# Changing a minibinder against a glyoxalase

The target was a glyoxalase from Pseudomonadota.

Target sequence: MTEARTEARTEPLTLGVHHVGLAVPDLDAAQRFFCDVLGWRVVGEVPDYPAVFVGDGTTMLTLWRVADPAGAVAFDRRRNVGLHHLALAVADAAALATVHAKVALVPGVTIEFAPEPVRPGSPTHHFICTMPGGVRIEFATVNKAPA

Starting binder sequence: QARALSEGQENFNVLVAQLRANNAEAKKKGKKEVTVDEFAAVYAAMVAEADKKGVTDAEARYESYLKQWKELLPDVPVSKAFQSYESNKKYAEQ

The two are predicted to dock like this:
């Protein structure tokens, strides 16, 4: 019992991210950002909270309206303990550019920087924006080896 | 006061300004506007072409984008204000 698995790696007890919950000041604007702009779908709701759950077939987000939007503490990665950003995968540079163009035209979205390598020489390209409500969303390429 | 923008975002903002100017003119004349989806597809093609050719310099990328615009949106002229990288920089500073 006490010596079990000392010679082998222990398998992780978790299988990955099941979903991420985001608190947002404007539930409809957040829903439109994922569904109308990014092509996600509503996959559930909690009307009394209120909350809307959205998914792209791989990732699920649960969107929860804050109790007092006007008085809510703003998203601030440098002053608030919590989420620094959320990164969503896109297939390649062309998909990244498409997402960039579509989200940049959404009211309430700010682009922090346009698509670029995550570091010099990296095949992974990314950009960061704020979604409606201020949460930082990164889009990053999967970047399989070129064919 | 806008925050400092990357040169890539400055180039993008100019393309958007050009799109909006052309759509306003098209609307006045009862002509078809370029949709967000059409613009996004064109922009993705512009980026892909510049990347395929290994173009990293912001000025060279903008010139490549202008060339692709003329090929992909032949019915949407590029205004004189946006026909060079130098003109682009002056516009982006406004």
């Amino acid at each position: 019992m006490t010596e079990a698995r000392t010679e082998a790696r222990t398998e992780p007890l978790t299988l990955g991210v099941h979903h991420v919950g985001l608190a947002v000041p404007d539930l409809d604007a957040a829903q439109r950002f994922f569904c109308d702009v990014l092509g996600w779908r509503v996959v559930g709701e909690v009307p009394d909270y209120p909350a809307v759950f959205v998914g792209d077939g791989t990732t699920m987000l649960t969107l929860w309206r804050v109790a007092d939007p006007a008085g809510a503490v703003a998203f601030d990665r440098r002053r608030n303990v919590g989420l620094h950003h959320l990164a969503l995968a896109v297939a390649d540079a062309a998909a990244l550019a498409t997402v960039h163009a579509k989200v940049a035209l959404v009211p309430g979205v700010t682009i922090e920087f346009a698509p670029e390598p995550v570091r010099p020489g990296s095949p992974t390209h990314h950009f960061i924006c704020t979604m409606p409500g201020g949460v930082r969303i990164e889009f990053a390429t999967v970047n399989k080896a070129p064919a | 006061q806008a925050r400092a923008l990357s040169e890539g975002q400055e180039n993008f903002n100019v393309l958007v300004a050009q799109l909006r100017a052309n759509n306003a003119e098209a609307k006045k004349k009862g002509k078809k506007e370029v949709t967000v989806d059409e613009f996004a597809a064109v922009y993705a093609a512009m980026v892909a072409e510049a990347d395929k050719k290994g173009v990293t310099d912001a000025e060279a990328r903008y010139e490549s984008y202008l060339k692709q615009w003329k090929e992909l949106l032949p019915d949407v002229p590029v205004s004189k204000a946006f026909q060079s990288y130098e003109s682009n920089k002056k516009y982006a500073e406004q």

All structures and binding outcomes described here were predicted by computer, not measured.

Round 1. Asn11Phe changed a residue in the binder's first helix that had no lasting contact with the target. Honestly, the mutant looked like a large improvement in predicted binding, and it became the parent sequence. Phe11 made no lasting contact either, and binder Gln9 lost its hydrogen bond to target His100, so the contacts did not explain the gain. Phenylalanine suits helices better than asparagine does and may have steadied the fold.

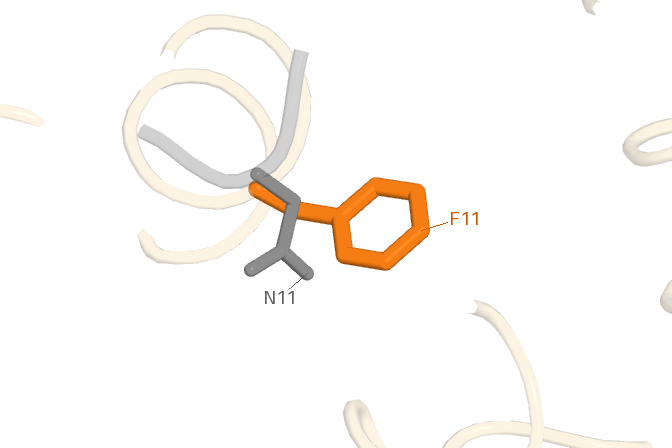
Asn11Phe, with the old side chain gray and the new one orange; target residues, blue in these close-ups, are too distant to appear here. In every panel, a dashed line is a polar contact in that particular model; the text goes by what most predictions agree on, which may be fewer bonds.

Round 2. Asn88Leu altered the binder's fourth helix, where the asparagine did not consistently reach the target. The predicted effect on affinity was strongly detrimental, and the parent sequence was kept. Leu88 also stayed off the target, leaving no interface contact to account for the drop.

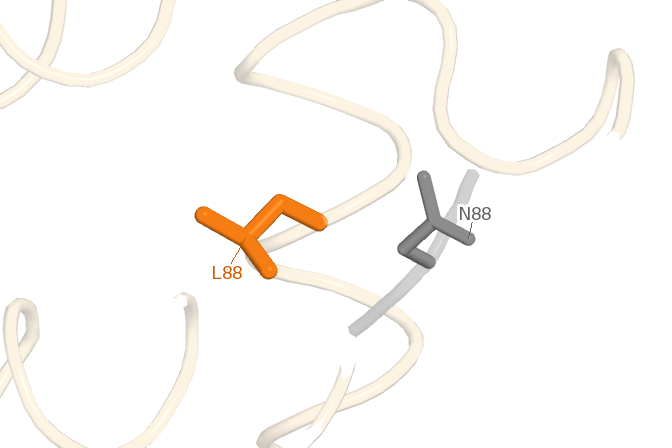
Asn88Leu, with the old binder overlaid on the new pose and no target residue near enough to draw.

Round 3. Arg3Leu replaced a binder loop residue that grazed target Glu112. The computed guess was that binding stayed about the same, and the change was not carried forward. Leu3 had no persistent partner, while binder Gln9 regained its hydrogen bond to target His100. The arginine's faint contact had probably contributed little.

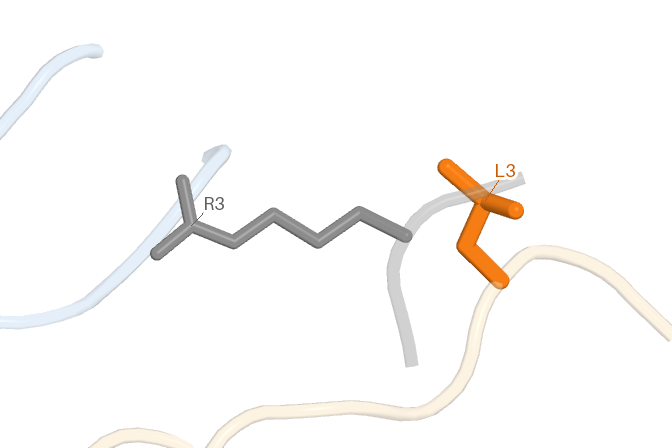
Arg3Leu, with the old binder overlaid on the new pose and no target residue within drawing range.

Round 4. Gln9Ser and Val36Gln came together. In the binder's first helix, Gln9 had rested against target Ala114, and in its second, Val36 had lain against target Lys102 and Leu105. The predicted consequence was much worse binding, so the parent sequence stood. The variant could not be placed reliably on the target. Shortening one side chain or making the other polar could have spoiled packing, but this round could not separate the two.

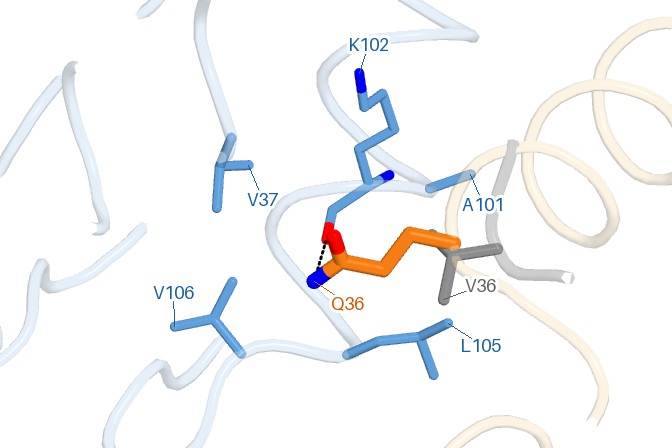
Val36Gln, shown with target Val37, Ala101, Lys102, Leu105 and Val106.

Round 5. Gly8Glu added a charged side chain to the binder's first helix, where glycine had only brushed target Ala114. Introducing it was predicted to lower binding sharply, and it was dropped. Glu8 still only brushed Ala114. Binder Gln9 regained its hydrogen bond to target His100, while binder Ala40 lost its packing against target Thr98. The added bulk or charge may have shifted the binder without providing a useful contact of its own.

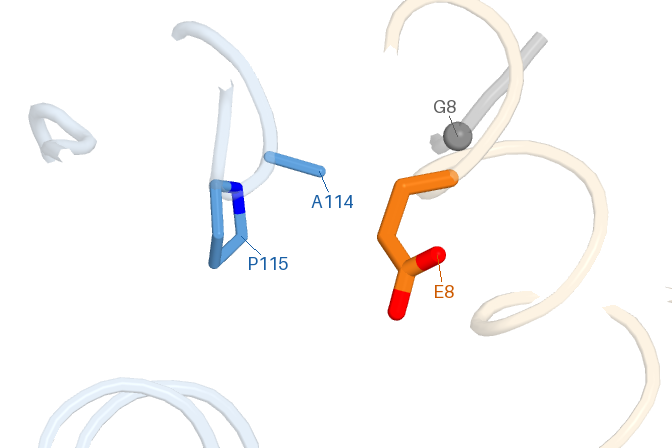
Gly8Glu, beside target Ala114 and Pro115.

Round 6. Phe39Asp changed a residue in the binder's second helix whose ring had leaned on target Ala101 and Leu105. Frankly, the mutant looked like a long step backward in the prediction, and the parent sequence remained. No trustworthy binding arrangement emerged. A short, charged side chain was probably a poor substitute for a ring covering two nonpolar residues, since burying a charge means stripping away its water.

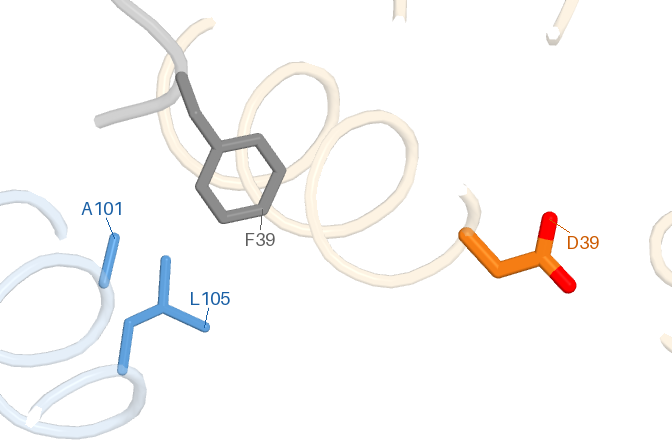
Phe39Asp, with the variant overlaid on the earlier design's pose beside target Ala101 and Leu105.

Round 7. Gln9Ile and Phe39Ile put isoleucine at two binder positions, the first of which had touched target Ala114 and the second target Ala101 and Leu105. The expected effect on affinity was severely detrimental, and neither change was kept. The binder's placement was too uncertain for contacts to be read. Isoleucine branches close to the backbone and may have fitted poorly at either site.

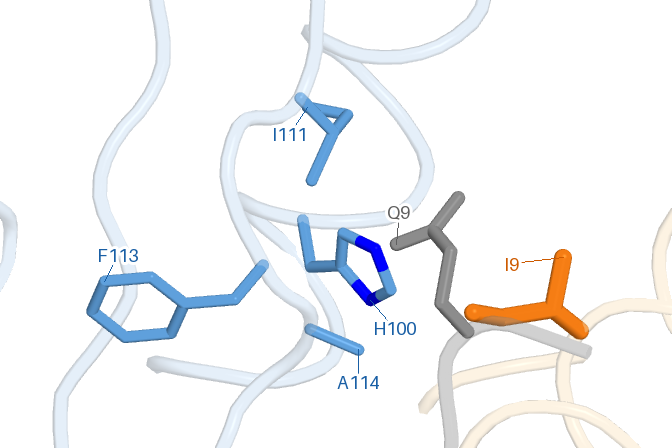
Gln9Ile, with the variant overlaid on the earlier design's pose near target His100, Ile111, Phe113 and Ala114.

Round 8. Phe39Ile was next made alone, removing the binder ring that had covered target Ala101 and Leu105. The model's guess was that it greatly weakened binding, so the parent sequence was retained. Again there was no dependable pose. This change was thus enough to cause a large drop without Gln9Ile. Being hydrophobic apparently did not suffice at position 39, where the reach or flat shape of phenylalanine seemed to matter too.

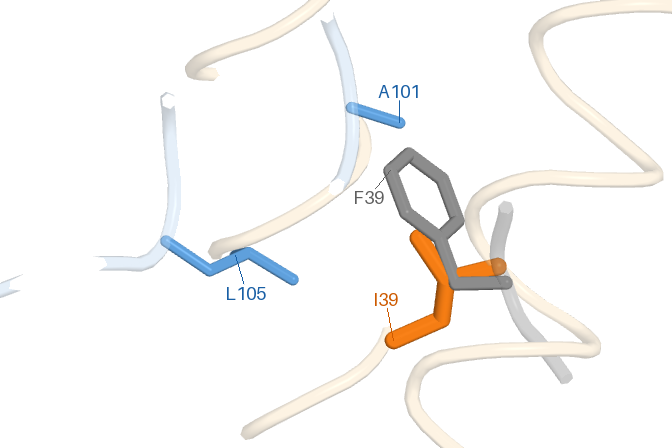
Phe39Ile, shown with target Ala101 and Leu105.

Round 9. Gln9Ser, on its own, shortened the binder side chain that had rested on target Ala114. Predicted binding worsened greatly as a consequence, and the change was discarded. No convincing complex was found, showing that the drop in round 4 had not required Val36Gln, whose own effect remained unknown. Serine was probably too short to span the gap to the target, and it also favors helices less than glutamine does.

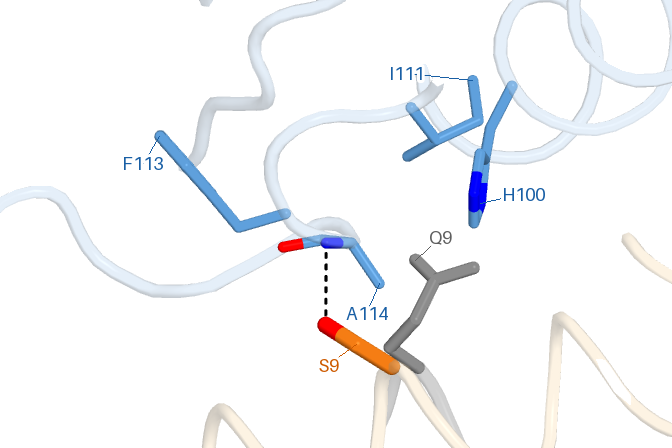
Gln9Ser, shown with target His100, Ile111, Phe113 and Ala114.

Round 10. Ala40Glu and Ala44Ile enlarged two residues on one face of the binder's second helix. Ala40 had sat against target Thr98 and Lys102, while Ala44 had skimmed target Ala94, Ala97 and Thr98. Introducing the pair was predicted to lower binding substantially, and the parent sequence stayed. The binder found no well-defined position. Crowding between the helices or partial burial of the glutamate could have been responsible, but neither change was tested alone.

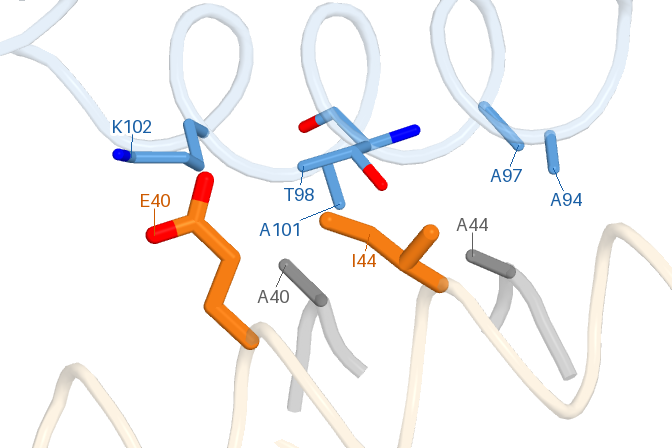
Ala40Glu and Ala44Ile, with the variant overlaid on the earlier design's pose beside target Ala94, Ala97, Thr98, Ala101 and Lys102.

Round 11. Arg3Tyr was paired with Asp37Gln. Binder Arg3 had lightly touched target Glu112, and Asp37, in the binder's second helix, had formed a salt bridge with target Lys102. Honestly, the modelled mutant looked like a major setback, and it was set aside. Its pose was unreliable. Losing the charge pair was a plausible cause, as neutral glutamine cannot form a salt bridge, although the tyrosine could also have contributed.

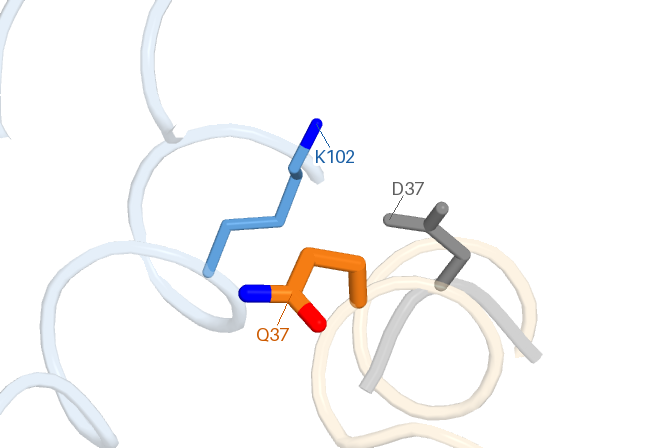
Asp37Gln, with the variant overlaid on the earlier design's pose next to target Lys102.

Round 12. Gly8Glu was combined with Glu86Ser. Binder Gly8 had grazed target Ala114, whereas Glu86, in the binder's fourth helix, had no regular target partner. The computed effect on affinity was heavily detrimental, leaving the parent sequence in place. Neither new residue held a contact with the target, so the interface offered little explanation. Gly8Glu had already fared badly alone and may have accounted for the result, and Glu86Ser did not rescue it.

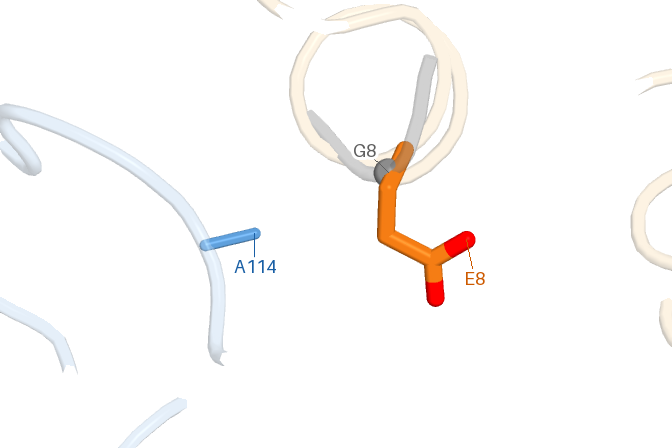
Gly8Glu, shown with target Ala114.

Round 13. Arg3Phe and Phe39Ser changed the binder loop residue that had brushed target Glu112 and the helical residue that had covered target Ala101 and Leu105. The best guess from the prediction was far weaker binding, and both changes were dropped. No credible pose was obtained. Given the earlier substitutions at position 39, trading the ring for a small polar group was the likelier cause, though it was not isolated.

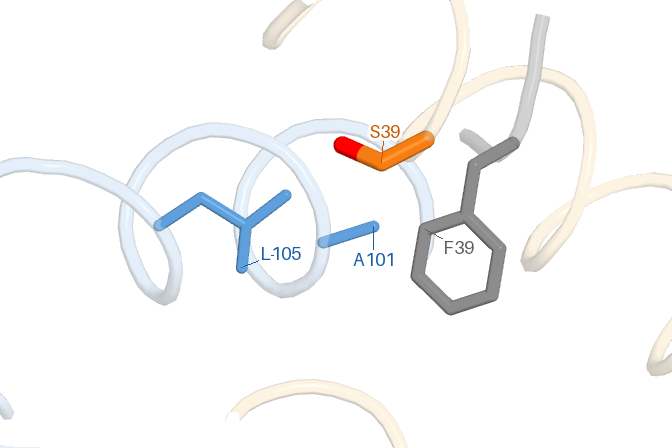
Phe39Ser, shown with target Ala101 and Leu105.

Round 14. Leu19Val and Phe39Tyr were made together. Leu19, in the binder's first helix, had just reached target Leu105, and binder Phe39 had pressed against both Leu105 and target Ala101. The consequence for modelled binding was a steep decline, so the parent sequence was unchanged. The complex could not be predicted with confidence. Tyrosine kept the ring but may have pushed a hydroxyl into nonpolar surroundings, or the shorter valine may have loosened nearby packing.

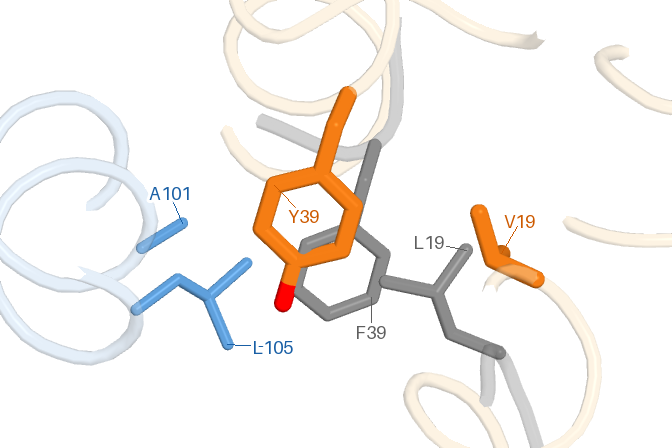
Phe39Tyr and Leu19Val, with the variant overlaid on the earlier design's pose beside target Ala101 and Leu105.

Round 15. Ala40Val and Asp51Val both fell in the binder's second helix. Ala40 had sat against target Thr98 and Lys102, and Asp51 had scarcely met target Ala93. Introducing them was predicted to raise binding, and the variant became the parent sequence. Val40 kept both partners and added target Ala101, while Val51 settled against target Ala93 and His125. Binder Ser6 and Ala48 gained packing against target Phe113 and Ala94, respectively, and binder Gln9 recovered its hydrogen bond to target His100. In exchange, binder Val36 left target Lys102 and Leu105, and binder Asp37 lost its salt bridge. Broader nonpolar contact probably outweighed those losses, but neither valine could be credited alone.

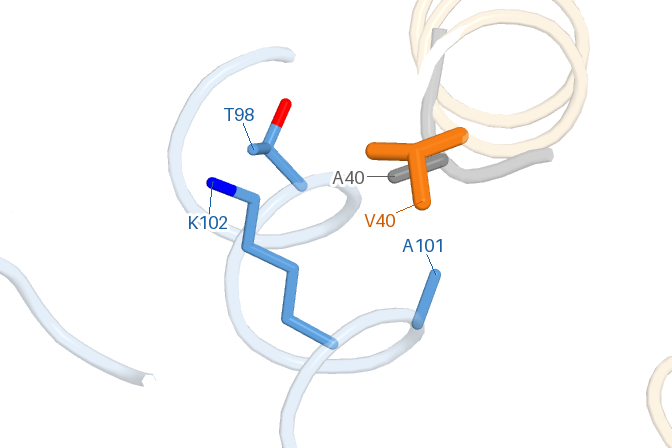
Ala40Val, shown with target Thr98, Ala101 and Lys102.

Round 16. Gln9Ser was made in the new parent sequence, where binder Gln9 hydrogen-bonded to target His100 and lay against target Ile111. In all honesty, the mutant looked like a big step backward in predicted binding, and it was not kept. Ser9 only grazed target Ala114. Packing also disappeared between binder Ser6, Ala44 and Val51 and target Phe113, Ala94 and His125, respectively. Such scattered losses suggested that the glutamine helped seat the whole binder.

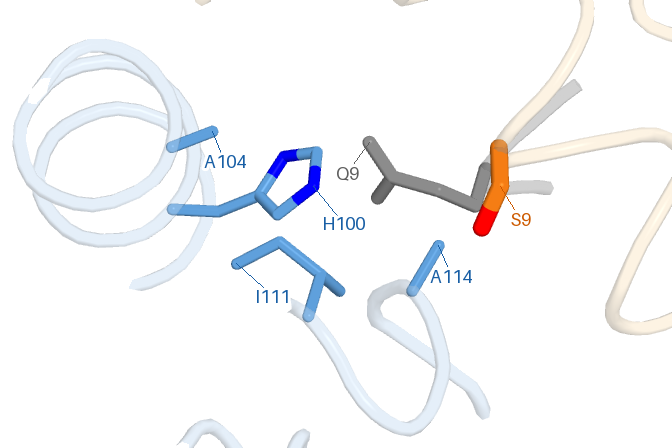
Gln9Ser, shown with target His100, Ala104, Ile111 and Ala114.

Round 17. Arg3Asp and Gln9Lys came as a pair. Binder Arg3 had been near the similarly charged target Arg77 and Arg78, and binder Gln9 had engaged target His100 and Ile111. The predicted effect on affinity was strongly detrimental, and the parent sequence was retained. Asp3 found no stable partner despite the charge reversal. Lys9 hydrogen-bonded to the backbone of target Ile111 instead of to His100, while binder Ser6 and Tyr43 lost their packing against target Phe113 and Ala101, respectively. Lysine may have seated the binder less well, although the two changes were not separated.

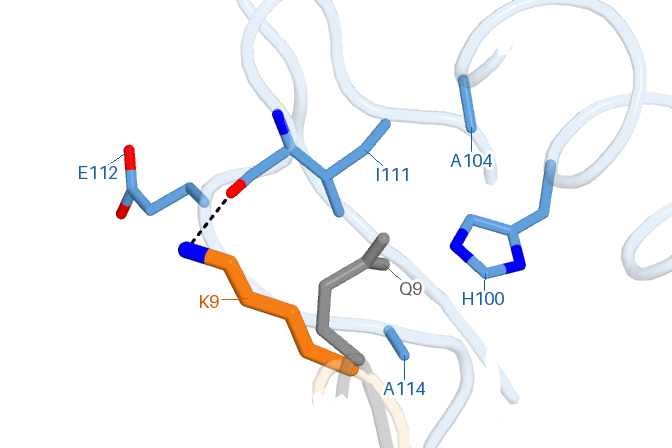
Gln9Lys, shown with target His100, Ala104, Ile111, Glu112 and Ala114.

The best design overall came from round 15 and carried Asn11Phe, Ala40Val and Asp51Val. It was predicted to bind far better than the starting design, with a confidently modelled interface.

Final binder sequence: QARALSEGQEFFNVLVAQLRANNAEAKKKGKKEVTVDEFVAVYAAMVAEAVKKGVTDAEARYESYLKQWKELLPDVPVSKAFQSYESNKKYAEQ

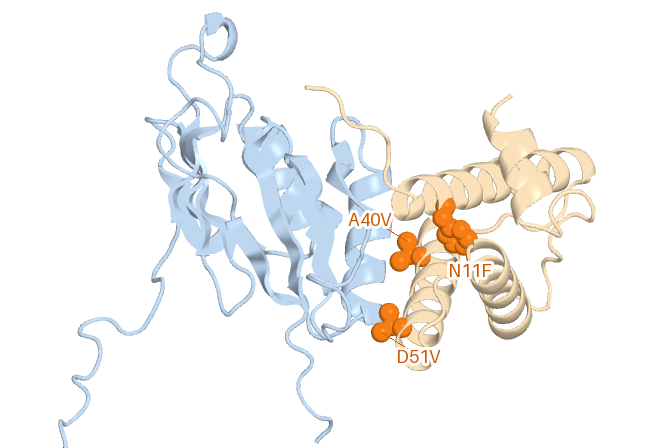
The whole final complex, with the target pale blue, the binder pale orange and the side chains that differ from the start as orange spheres.

For this target, the predictions favored a largely nonpolar binder face along the target's helical stretch from Ala93 to Leu105. Compact binder side chains lined much of it: valine at 40, 47 and 51, and alanine at 44 and 48. Binder Phe12 and Tyr43 laid rings against target His100 and Ala101, with Tyr43 also hydrogen-bonding to His100. Binder Val16 met target Leu105, and binder Ser6 engaged target Phe113 and the Ala114 backbone. These last four binder positions were never varied.

The predictions also favored glutamine at binder position 9, long enough to hydrogen-bond to target His100, and phenylalanine at 11, for reasons the contacts did not reveal. Phenylalanine was preferred at 39 as well: although it was not among the final design's main contacts, every variant that replaced it fared far worse. The single changes to avoid were serine at 9, aspartate or isoleucine at 39, glutamate at 8 and leucine at 88. Added bulk along the second helix was disfavored as glutamate at 40 with isoleucine at 44, but favored as a pair of valines at 40 and 51, even at the cost of a salt bridge.